We began with a 68-residue helical minibinder set against a DUF433 domain-containing protein from the Terrabacteria group. It sat with its third and fourth helices across a patch of target helices and the loops beside them. Every binding effect here is a prediction drawn from computed structures, and nothing was measured.

The target sequence: MPRSVPVSVRLKAETYRLARELARRTSRPLSAIVSELAEEAFRMRRHPGIAFAGPPGDRRARVEGTGLDVWEVIAVYRACREDIDRTRRVLEHVTPRQIEAALRYCRAYPEEIDALVAENERSREEWERLYPHLAPLSG

The starting binder: MSLLERFARAVLAEIRDVIRSELAEKLERYVASGGGVSEEEIREIEEDLRVYAFALPRFRRLYEEAAR

Predicted complex (target, then binder):
């Protein structure tokens, strides 16, 4: 049940110019750009260790310092049967606290993360049909 | 050059920063030797890369490119 609340804001001229350019380059409304950035900022305040990266319109929550998006850490975690020790054998550079931050973010925004994981699973199933030699990765 | 060797080279060249340093070292030795590591080490490399490819589309894309 999506609901949004309209608000009016004043933007400094430079902020407006940058947002307008992003809106133009991505063919997205200015309001969508501002709304996206505001949401990211509040999520970052609530979730230490989580940042946002990627091109405009395709922004993803990322675990800072890991080179990985939150959904990617979750995908590996689930592929490792939700076992932190197994996960760390694959993602050795990711600390337990960073995995926990990704898990907390996923619990707060499950629809976002589950959608990305599900999209990835569908893509993987197609890939496995094309390249069956590598396909049986899970036990 | 085997498919696995081409895939390993692509991973090292393009997404090295995503994999752990121990795997990067295994891939470097594997590539430097022209695939002349033990069969056990080859299986370990395959298993490690399979987990990444299972979970992460950036690895699957590189595998597809290597397979062409």
């Amino acid at each position: 049940m999506p609901r949004s609340v309209p608000v009016s804001v004043r933007l400094k001229a430079e902020t407006y110019r940058l947002a307008r350019e992003l809106a133009r380059r991505t063919s997205r409304p200015l309001s969508a750009i501002v709304s996206e950035l505001a949401e990211e900022a509040f999520r970052m305040r609530r979730h230490p260790g989580i940042a946002f990266a990627g091109p405009p319109g395709d922004r993803r929550a990322r675990v800072e310092g890991t080179g990985l998006d939150v959904w990617e850490v979750i995908a590996v975690y689930r592929a490792c049967r939700e076992d932190i020790d197994r996960t760390r054998r694959v993602l050795e550079h990711v600390t337990p606290r960073q995995i926990e931050a990704a898990l907390r973010y996923c619990r707060a925004y499950p629809e976002e993360i589950d959608a990305l994981v599900a999209e990835n699973e569908r893509s993987r199933e197609e890939w496995e049909r094309l390249y069956p030699h590598l396909a049986p990765l899970s036990g | 050059m085997s498919l696995l060797e081409r895939f390993a080279r692509a991973v090292l060249a393009e997404i090295r920063d995503v994999i752990r340093s121990e795997l990067a070292e295994k891939l470097e030795r594997y590539v430097a030797s022209g695939g002349g590591v033990s069969e056990e080490e080859i299986r370990e490399i395959e298993e490690d890369l399979r987990v990444y490819a299972f979970a992460l589309p950036r690895f699957r894309r590189l595998y597809e490119e290597a397979a062409r």

On the binder's third helix, Val51 and Tyr52 met the target's Val90, Phe54 and Ala55 lay against the helical surface around Val76 and Ala79, and Arg50 reached Leu134 and Leu137. On the fourth helix, Pro57 rested on the target's Trp71, Arg58 formed a salt bridge with Glu72, and Arg60, Tyr63 and Glu64 gathered around Trp127. Each step made one mutation in the parent, meaning the best design up to that point, and was judged against it.

We started on the third helix, where a quick computational pass on Tyr52→Phe suggested that it hurt binding. The tyrosine had leaned on the target's Val90 and hydrogen-bonded to its backbone. Phenylalanine keeps the ring but lacks the hydroxyl, and the variant could not be placed on the target with confidence. That small polar anchor probably mattered, and Tyr52 stayed.

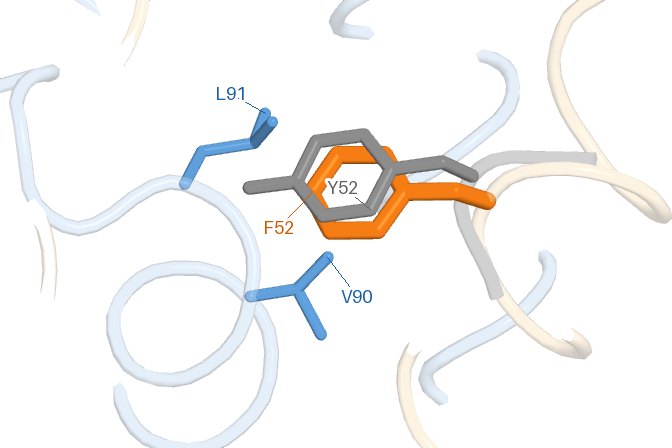
Tyr52→Phe beside the target's Val90 and Leu91, with the old side chain in gray, the new one in orange and target residues in blue. Throughout, dashed lines are the polar contacts of just the one model drawn; the text follows the consensus of the predictions, so the two can differ.

Next came Arg20→Pro, in the loop after the binder's first helix, and the predicted interaction with the target suffered. Arginine had lain against the target's Glu92, a natural neighbor for a positive side chain. The variant had no reliable binding position. Proline removes both reach and charge, and also constrains the backbone, so any of these could have been responsible. We kept the arginine.

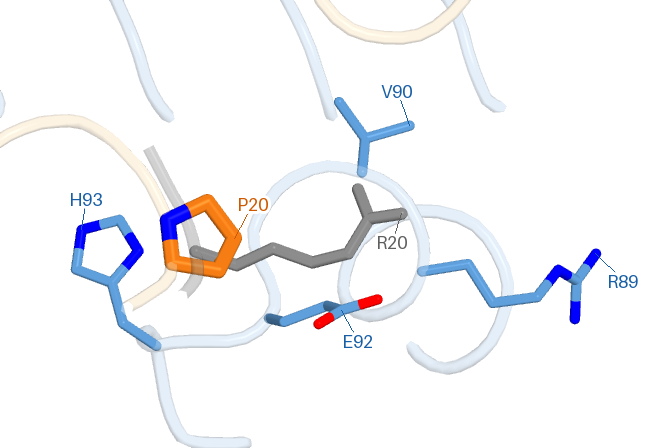
Arg20→Pro near the target's Arg89, Val90, Glu92 and His93.

Following Phe54→Ser, on the third helix, predicted affinity increased over the parent. The phenylalanine had pressed against the target's Ala79, Arg124 and Leu137, whereas serine only grazed Asn120 and Arg124. Lost packing does not explain a gain, though perhaps the ring had been crowding a partly polar spot. The Ser54 design became the parent.

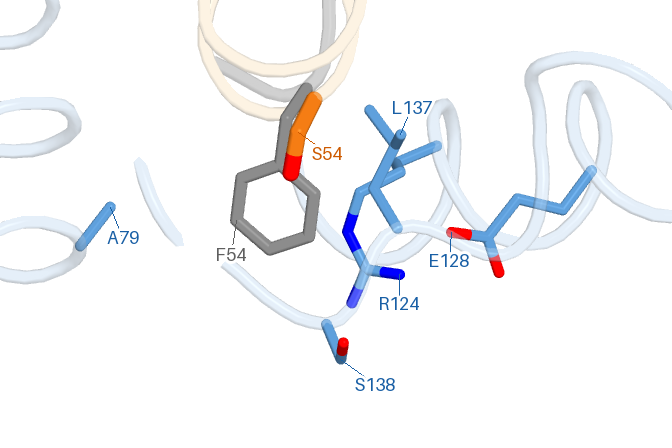
Phe54→Ser with the target's Ala79, Arg124, Glu128 and Leu137.

A quick pass on Pro57→Asn, at the start of the fourth helix, predicted a large loss of binding. Proline had sat against the target's Trp71, and with asparagine the model found no convincing arrangement. A proline ring fits well on an aromatic face and can help start a helix, so a flexible, polar replacement may have cost both packing and shape. The mutation was dropped.

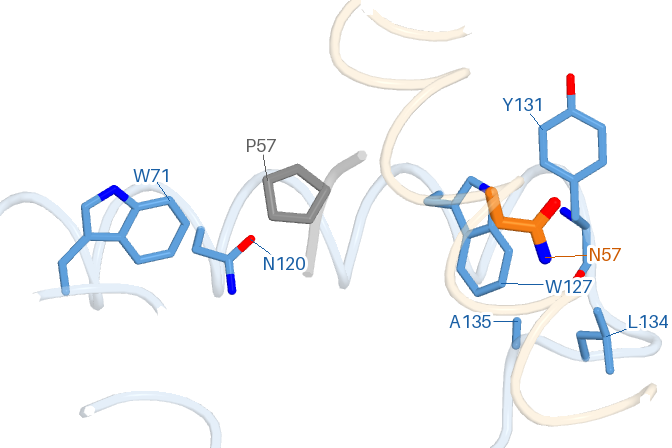
Pro57→Asn, overlaid on the parent's pose, with the target's Trp71, Asn120 and Trp127.

With Arg60→Ile, further along that helix, the modeled interaction suffered badly. The arginine had hydrogen-bonded to the target's Asn120 and lain along Arg124 and Trp127, while its backbone also bonded to Trp127. No dependable complex emerged for the variant. Isoleucine is short, branched and nonpolar, and presumably could not combine that packing with a bond to Asn120. Arg60 remained.

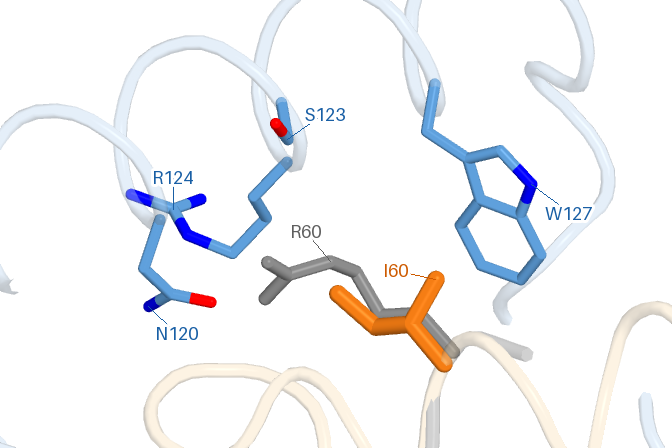
Arg60→Ile among the target's Asn120, Ser123, Arg124 and Trp127.

Expected affinity fell sharply following Asp17→Ser, on the first helix. The aspartate had engaged the target through a backbone hydrogen bond to His93, which serine could in principle also make. Yet the variant's placement was uncertain, and the contacts did not tell us why. The parent was unchanged.

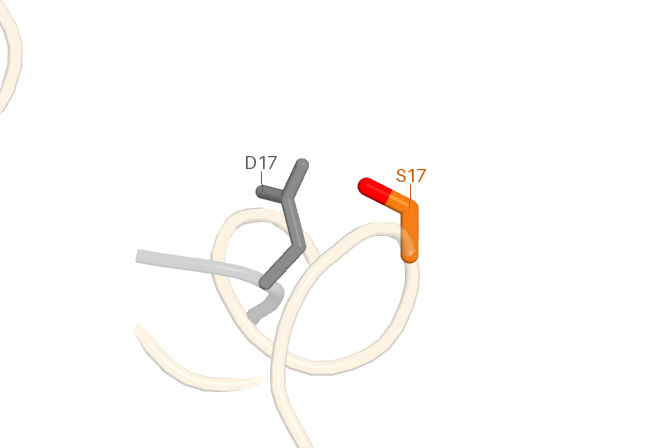
Asp17→Ser, overlaid on the parent's pose, with no target residue near enough to be drawn.

Back on the fourth helix, Arg60→Gln seemed in the model to hurt binding severely. Glutamine can form hydrogen bonds, but it is shorter than arginine and uncharged, and it gave no trustworthy fit. Polarity alone was apparently not enough to bond with the target's Asn120 while lying along Arg124 and Trp127. Again we kept arginine.

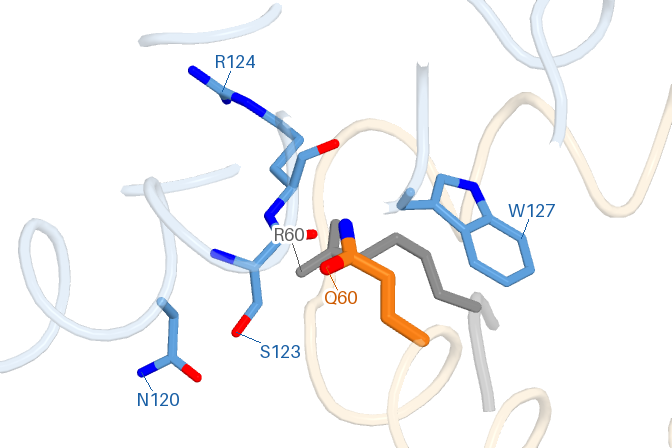
Arg60→Gln with the target's Asn120, Ser123, Arg124 and Trp127.

We then returned to the first helix for Asp17→Trp, and the computed interaction benefited greatly. In place of the backbone bond to the target's His93, the new side chain packed against Gly67, Leu68 and His93 together. Glycine leaves a loop's backbone exposed, and a broad indole ring can cover such a surface along with the neighboring leucine and histidine. That added burial was the likely source of the gain, and Trp17 was carried forward with Ser54.

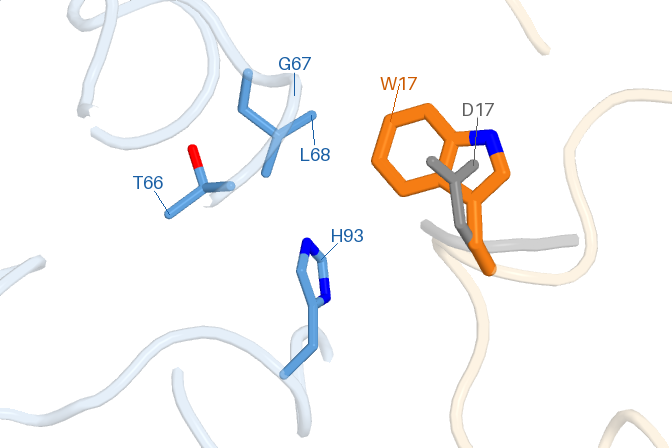
Asp17→Trp beside the target's Thr66, Gly67, Leu68 and His93.

Relative to this new parent, predicted affinity dropped steeply following Arg60→Lys. Lysine kept the charge, the packing on the target's Arg124 and Trp127, and a hydrogen bond to Asn120, but lost arginine's bonds to Ser123 and the Asn120 backbone. Elsewhere, the binder's Ser54 gained a backbone bond to Asn120 and Ala55 met Ala75, while Arg50 lost its bond to Leu134 and its contact with Ala135 and Pro136. Taken with isoleucine and glutamine, this suggested that the site wanted arginine's long reach and its flat guanidinium group, which donates hydrogen bonds in several directions. Lysine was set aside.

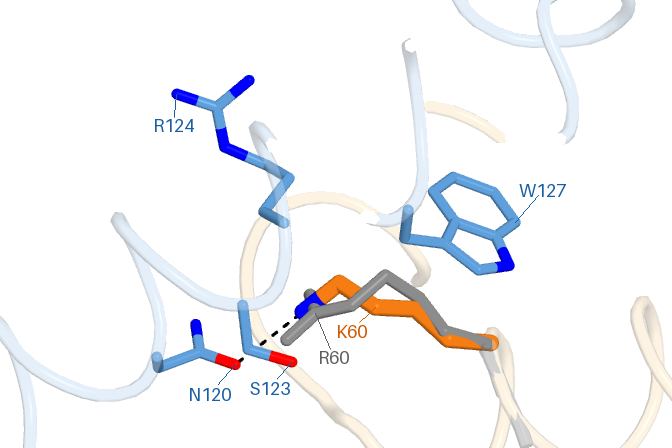
Arg60→Lys with the target's Asn120, Ser123, Arg124 and Trp127.

A quick pass on Val18→Trp, on the first helix, pointed to much weaker predicted binding. Valine had only brushed the target's Val90, Leu91 and His93, and the tryptophan variant found no settled position. Light contact need not mean spare room, and so large a ring may have collided with the target or with the binder itself. Val18 was retained.

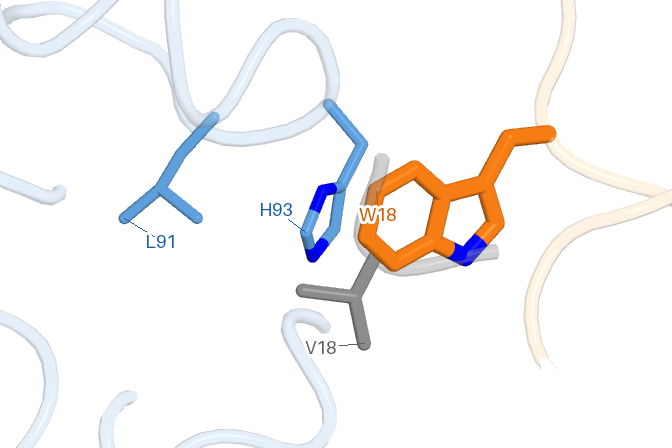
Val18→Trp, overlaid on the parent's pose, near the target's Leu91 and His93.

On the third helix, Glu46→Asp made the modeled interaction suffer heavily. Glutamate had rested against the target's Leu134, and the aspartate variant could not be docked with any certainty. The charge was the same, so the likelier causes were the shorter reach and aspartate's poorer fit in a helix. We stayed with Glu46.

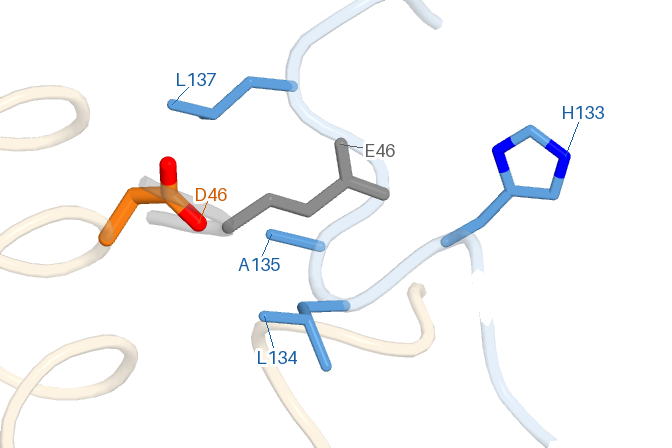
Glu46→Asp beside the target's His133, Leu134, Ala135 and Leu137.

Computed affinity decreased following Tyr63→Val, on the fourth helix. Tyrosine had spanned the target's Trp127, Tyr131 and Leu134. Valine still touched Trp127 and Leu134 but no longer reached Tyr131, and the binder's Arg50 lost its hold on Leu134 and Ala135. A small nonpolar side chain seemed to give up contact without offering anything in exchange, and it was not adopted.

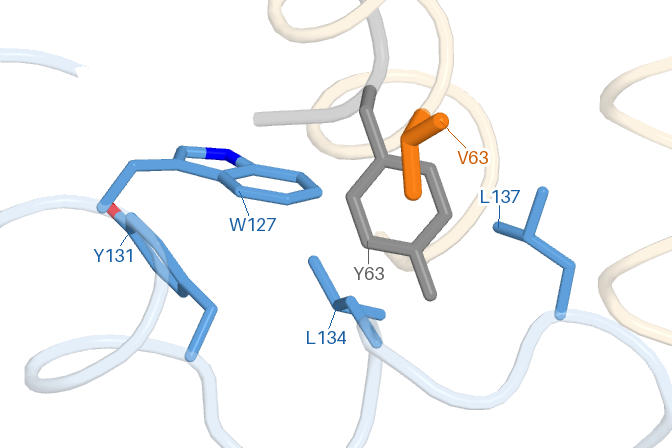
Tyr63→Val among the target's Trp127, Tyr131, Leu134 and Leu137.

A quick pass on Phe7→Leu, on the first helix, predicted serious harm to binding. The phenylalanine had been in contact with the target's Leu134, and with leucine the model lost confidence in the complex. Both residues are hydrophobic, so the ring's size and shape may have counted, either against the target or in holding the binder's helices together. Phe7 stayed.

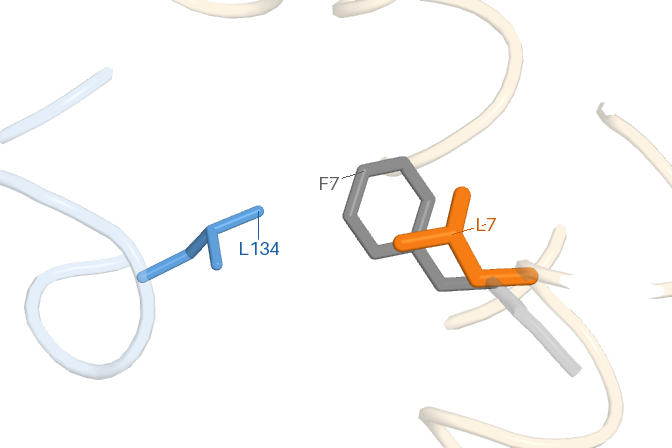
Phe7→Leu next to the target's Leu134.

With Ala55→Tyr, on the third helix, the predicted interaction benefited. Alanine had touched the target's Val76 and made a backbone hydrogen bond to Asn120. Tyrosine preserved both and extended to Ala79 and Val90, plausibly filling a hydrophobic hollow that a methyl group had left open. Meanwhile, the binder's Trp17 gained a backbone bond to His93, and Glu46 bonded to the backbone of Leu134 and Ala135, as Arg50 gave up its Leu134 bond and its contact with Ala135 and Pro136. Tyr55 joined Trp17 and Ser54 in the parent.

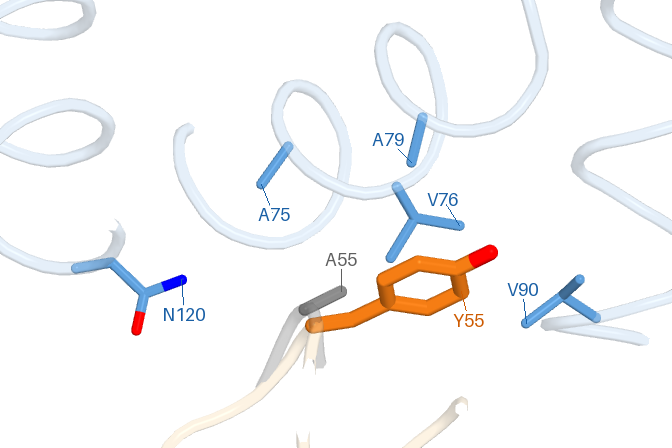
Ala55→Tyr with the target's Ala75, Val76, Ala79, Val90 and Asn120.

Following Leu4→Asn, near the start of the first helix, expected affinity decreased greatly. Leucine had made only glancing contact with the target's Leu134, yet the variant yielded no credible binding mode. So slight a contact hardly explained the loss, although asparagine might have destabilized the binder's own helix or its packing. The leucine was kept.

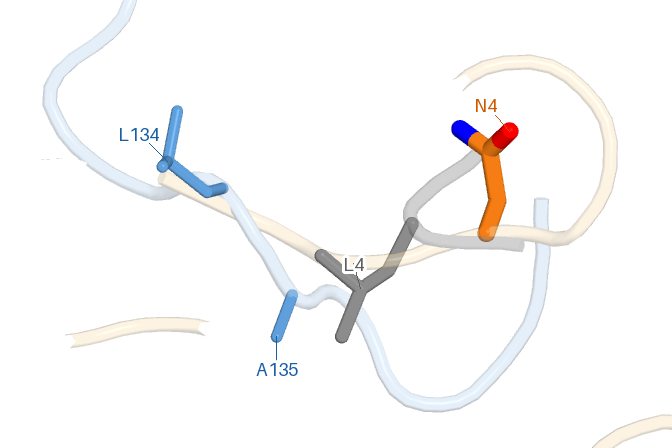
Leu4→Asn, overlaid on the parent's pose, near the target's Leu134 and Ala135.

Back on the fourth helix, Tyr63→Asn looked binding-neutral in the model. Tyrosine had packed on the target's Trp127, Tyr131 and Leu134 and, in this parent, bonded to the His133 backbone. Asparagine instead formed hydrogen bonds with Trp127 and the Leu134 backbone. The binder's Arg60 also picked up contact with Ser123, and Ala67 with Tyr131, while Glu46 lost its bond to Ala135. New polar bonds appeared to make up for lost packing, something valine's side chain could not offer. With no clear gain, Tyr63 remained.

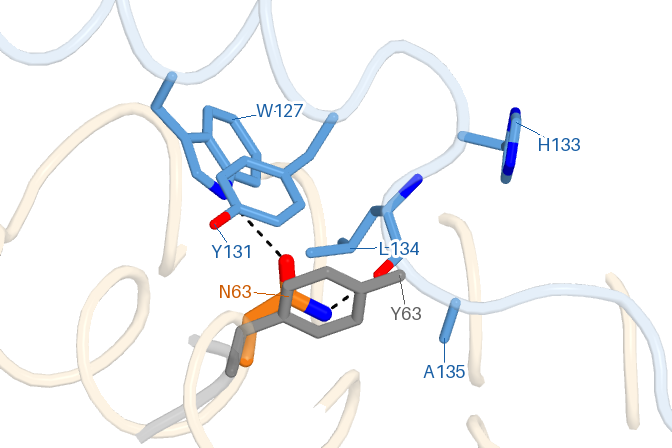
Tyr63→Asn among the target's Trp127, Tyr131, His133 and Leu134.

With Trp17→Thr, on the first helix, the computed interaction suffered greatly. Threonine preserved the backbone bond to the target's His93 but lost the packing on Gly67, Leu68 and His93. The binder's Val18 moved into contact with Leu68, while Glu46 came away from Leu134 and Ala135. This supported the idea that the ring's coverage of the loops was what tryptophan contributed, and we held on to Trp17.

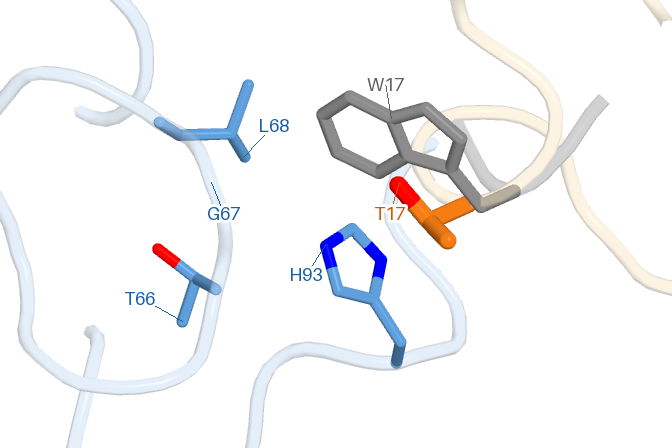
Trp17→Thr beside the target's Thr66, Gly67, Leu68 and His93.

Predicted affinity was roughly maintained following Arg50→Met, on the third helix. Arginine had lain against the target's Leu134 and hydrogen-bonded to the Pro132 backbone. Methionine kept the packing without that bond, and the binder's Glu46 lost its bonds to Leu134 and Ala135 as well as its packing on Ala135. A long side chain against Leu134 seemed sufficient here, even without a charge. The parent stood.

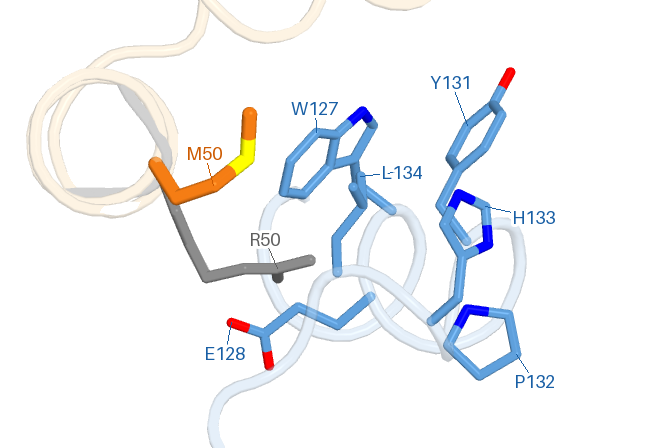
Arg50→Met with the target's Tyr131, Pro132, His133 and Leu134.

The best design overall therefore carried Asp17→Trp, Phe54→Ser and Ala55→Tyr. It was predicted to bind far better than the start, and its interface was modeled with confidence.

Its sequence: MSLLERFARAVLAEIRWVIRSELAEKLERYVASGGGVSEEEIREIEEDLRVYASYLPRFRRLYEEAAR

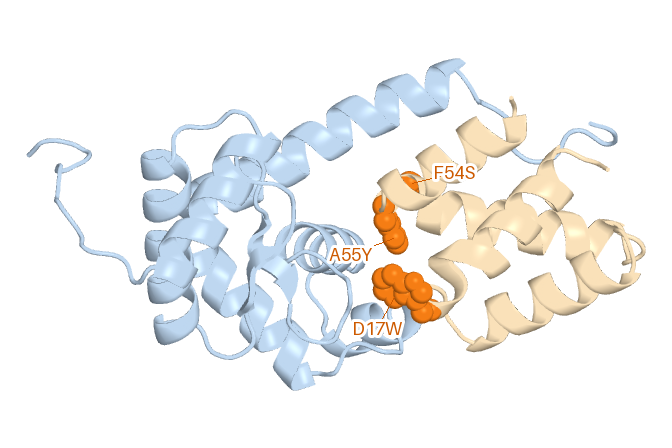
The whole final complex, with the target in pale blue, the binder in pale orange and the side chains that differ from the start as orange spheres.

So what did this target want from a binder? The predictions favored aromatic side chains in two places: tryptophan at binder position 17, covering the target's Gly67, Leu68 and His93, and tyrosine at 55, reaching Val76, Ala79 and Val90. At 54, they preferred a small serine to phenylalanine. They also favored keeping Arg60 for the target's Asn120, Arg124 and Trp127, Pro57 against Trp71, Tyr52 with its hydroxyl at the Val90 backbone, Arg20 beside Glu92, and the full length of Glu46 at Leu134. The salt bridge from the binder's Arg58 to Glu72 was present at both start and finish, though no mutation tested it.

There was some latitude at binder position 50, which accepted methionine, and at 63, where either tyrosine's packing or asparagine's hydrogen bonds served but valine fell short. The predictions argued against small polar residues at 17, a bulky ring at 18, proline at 20, and even as close a substitute as lysine at 60. They also favored leaving Leu4 and Phe7 in place, however modest their contact with the target appeared.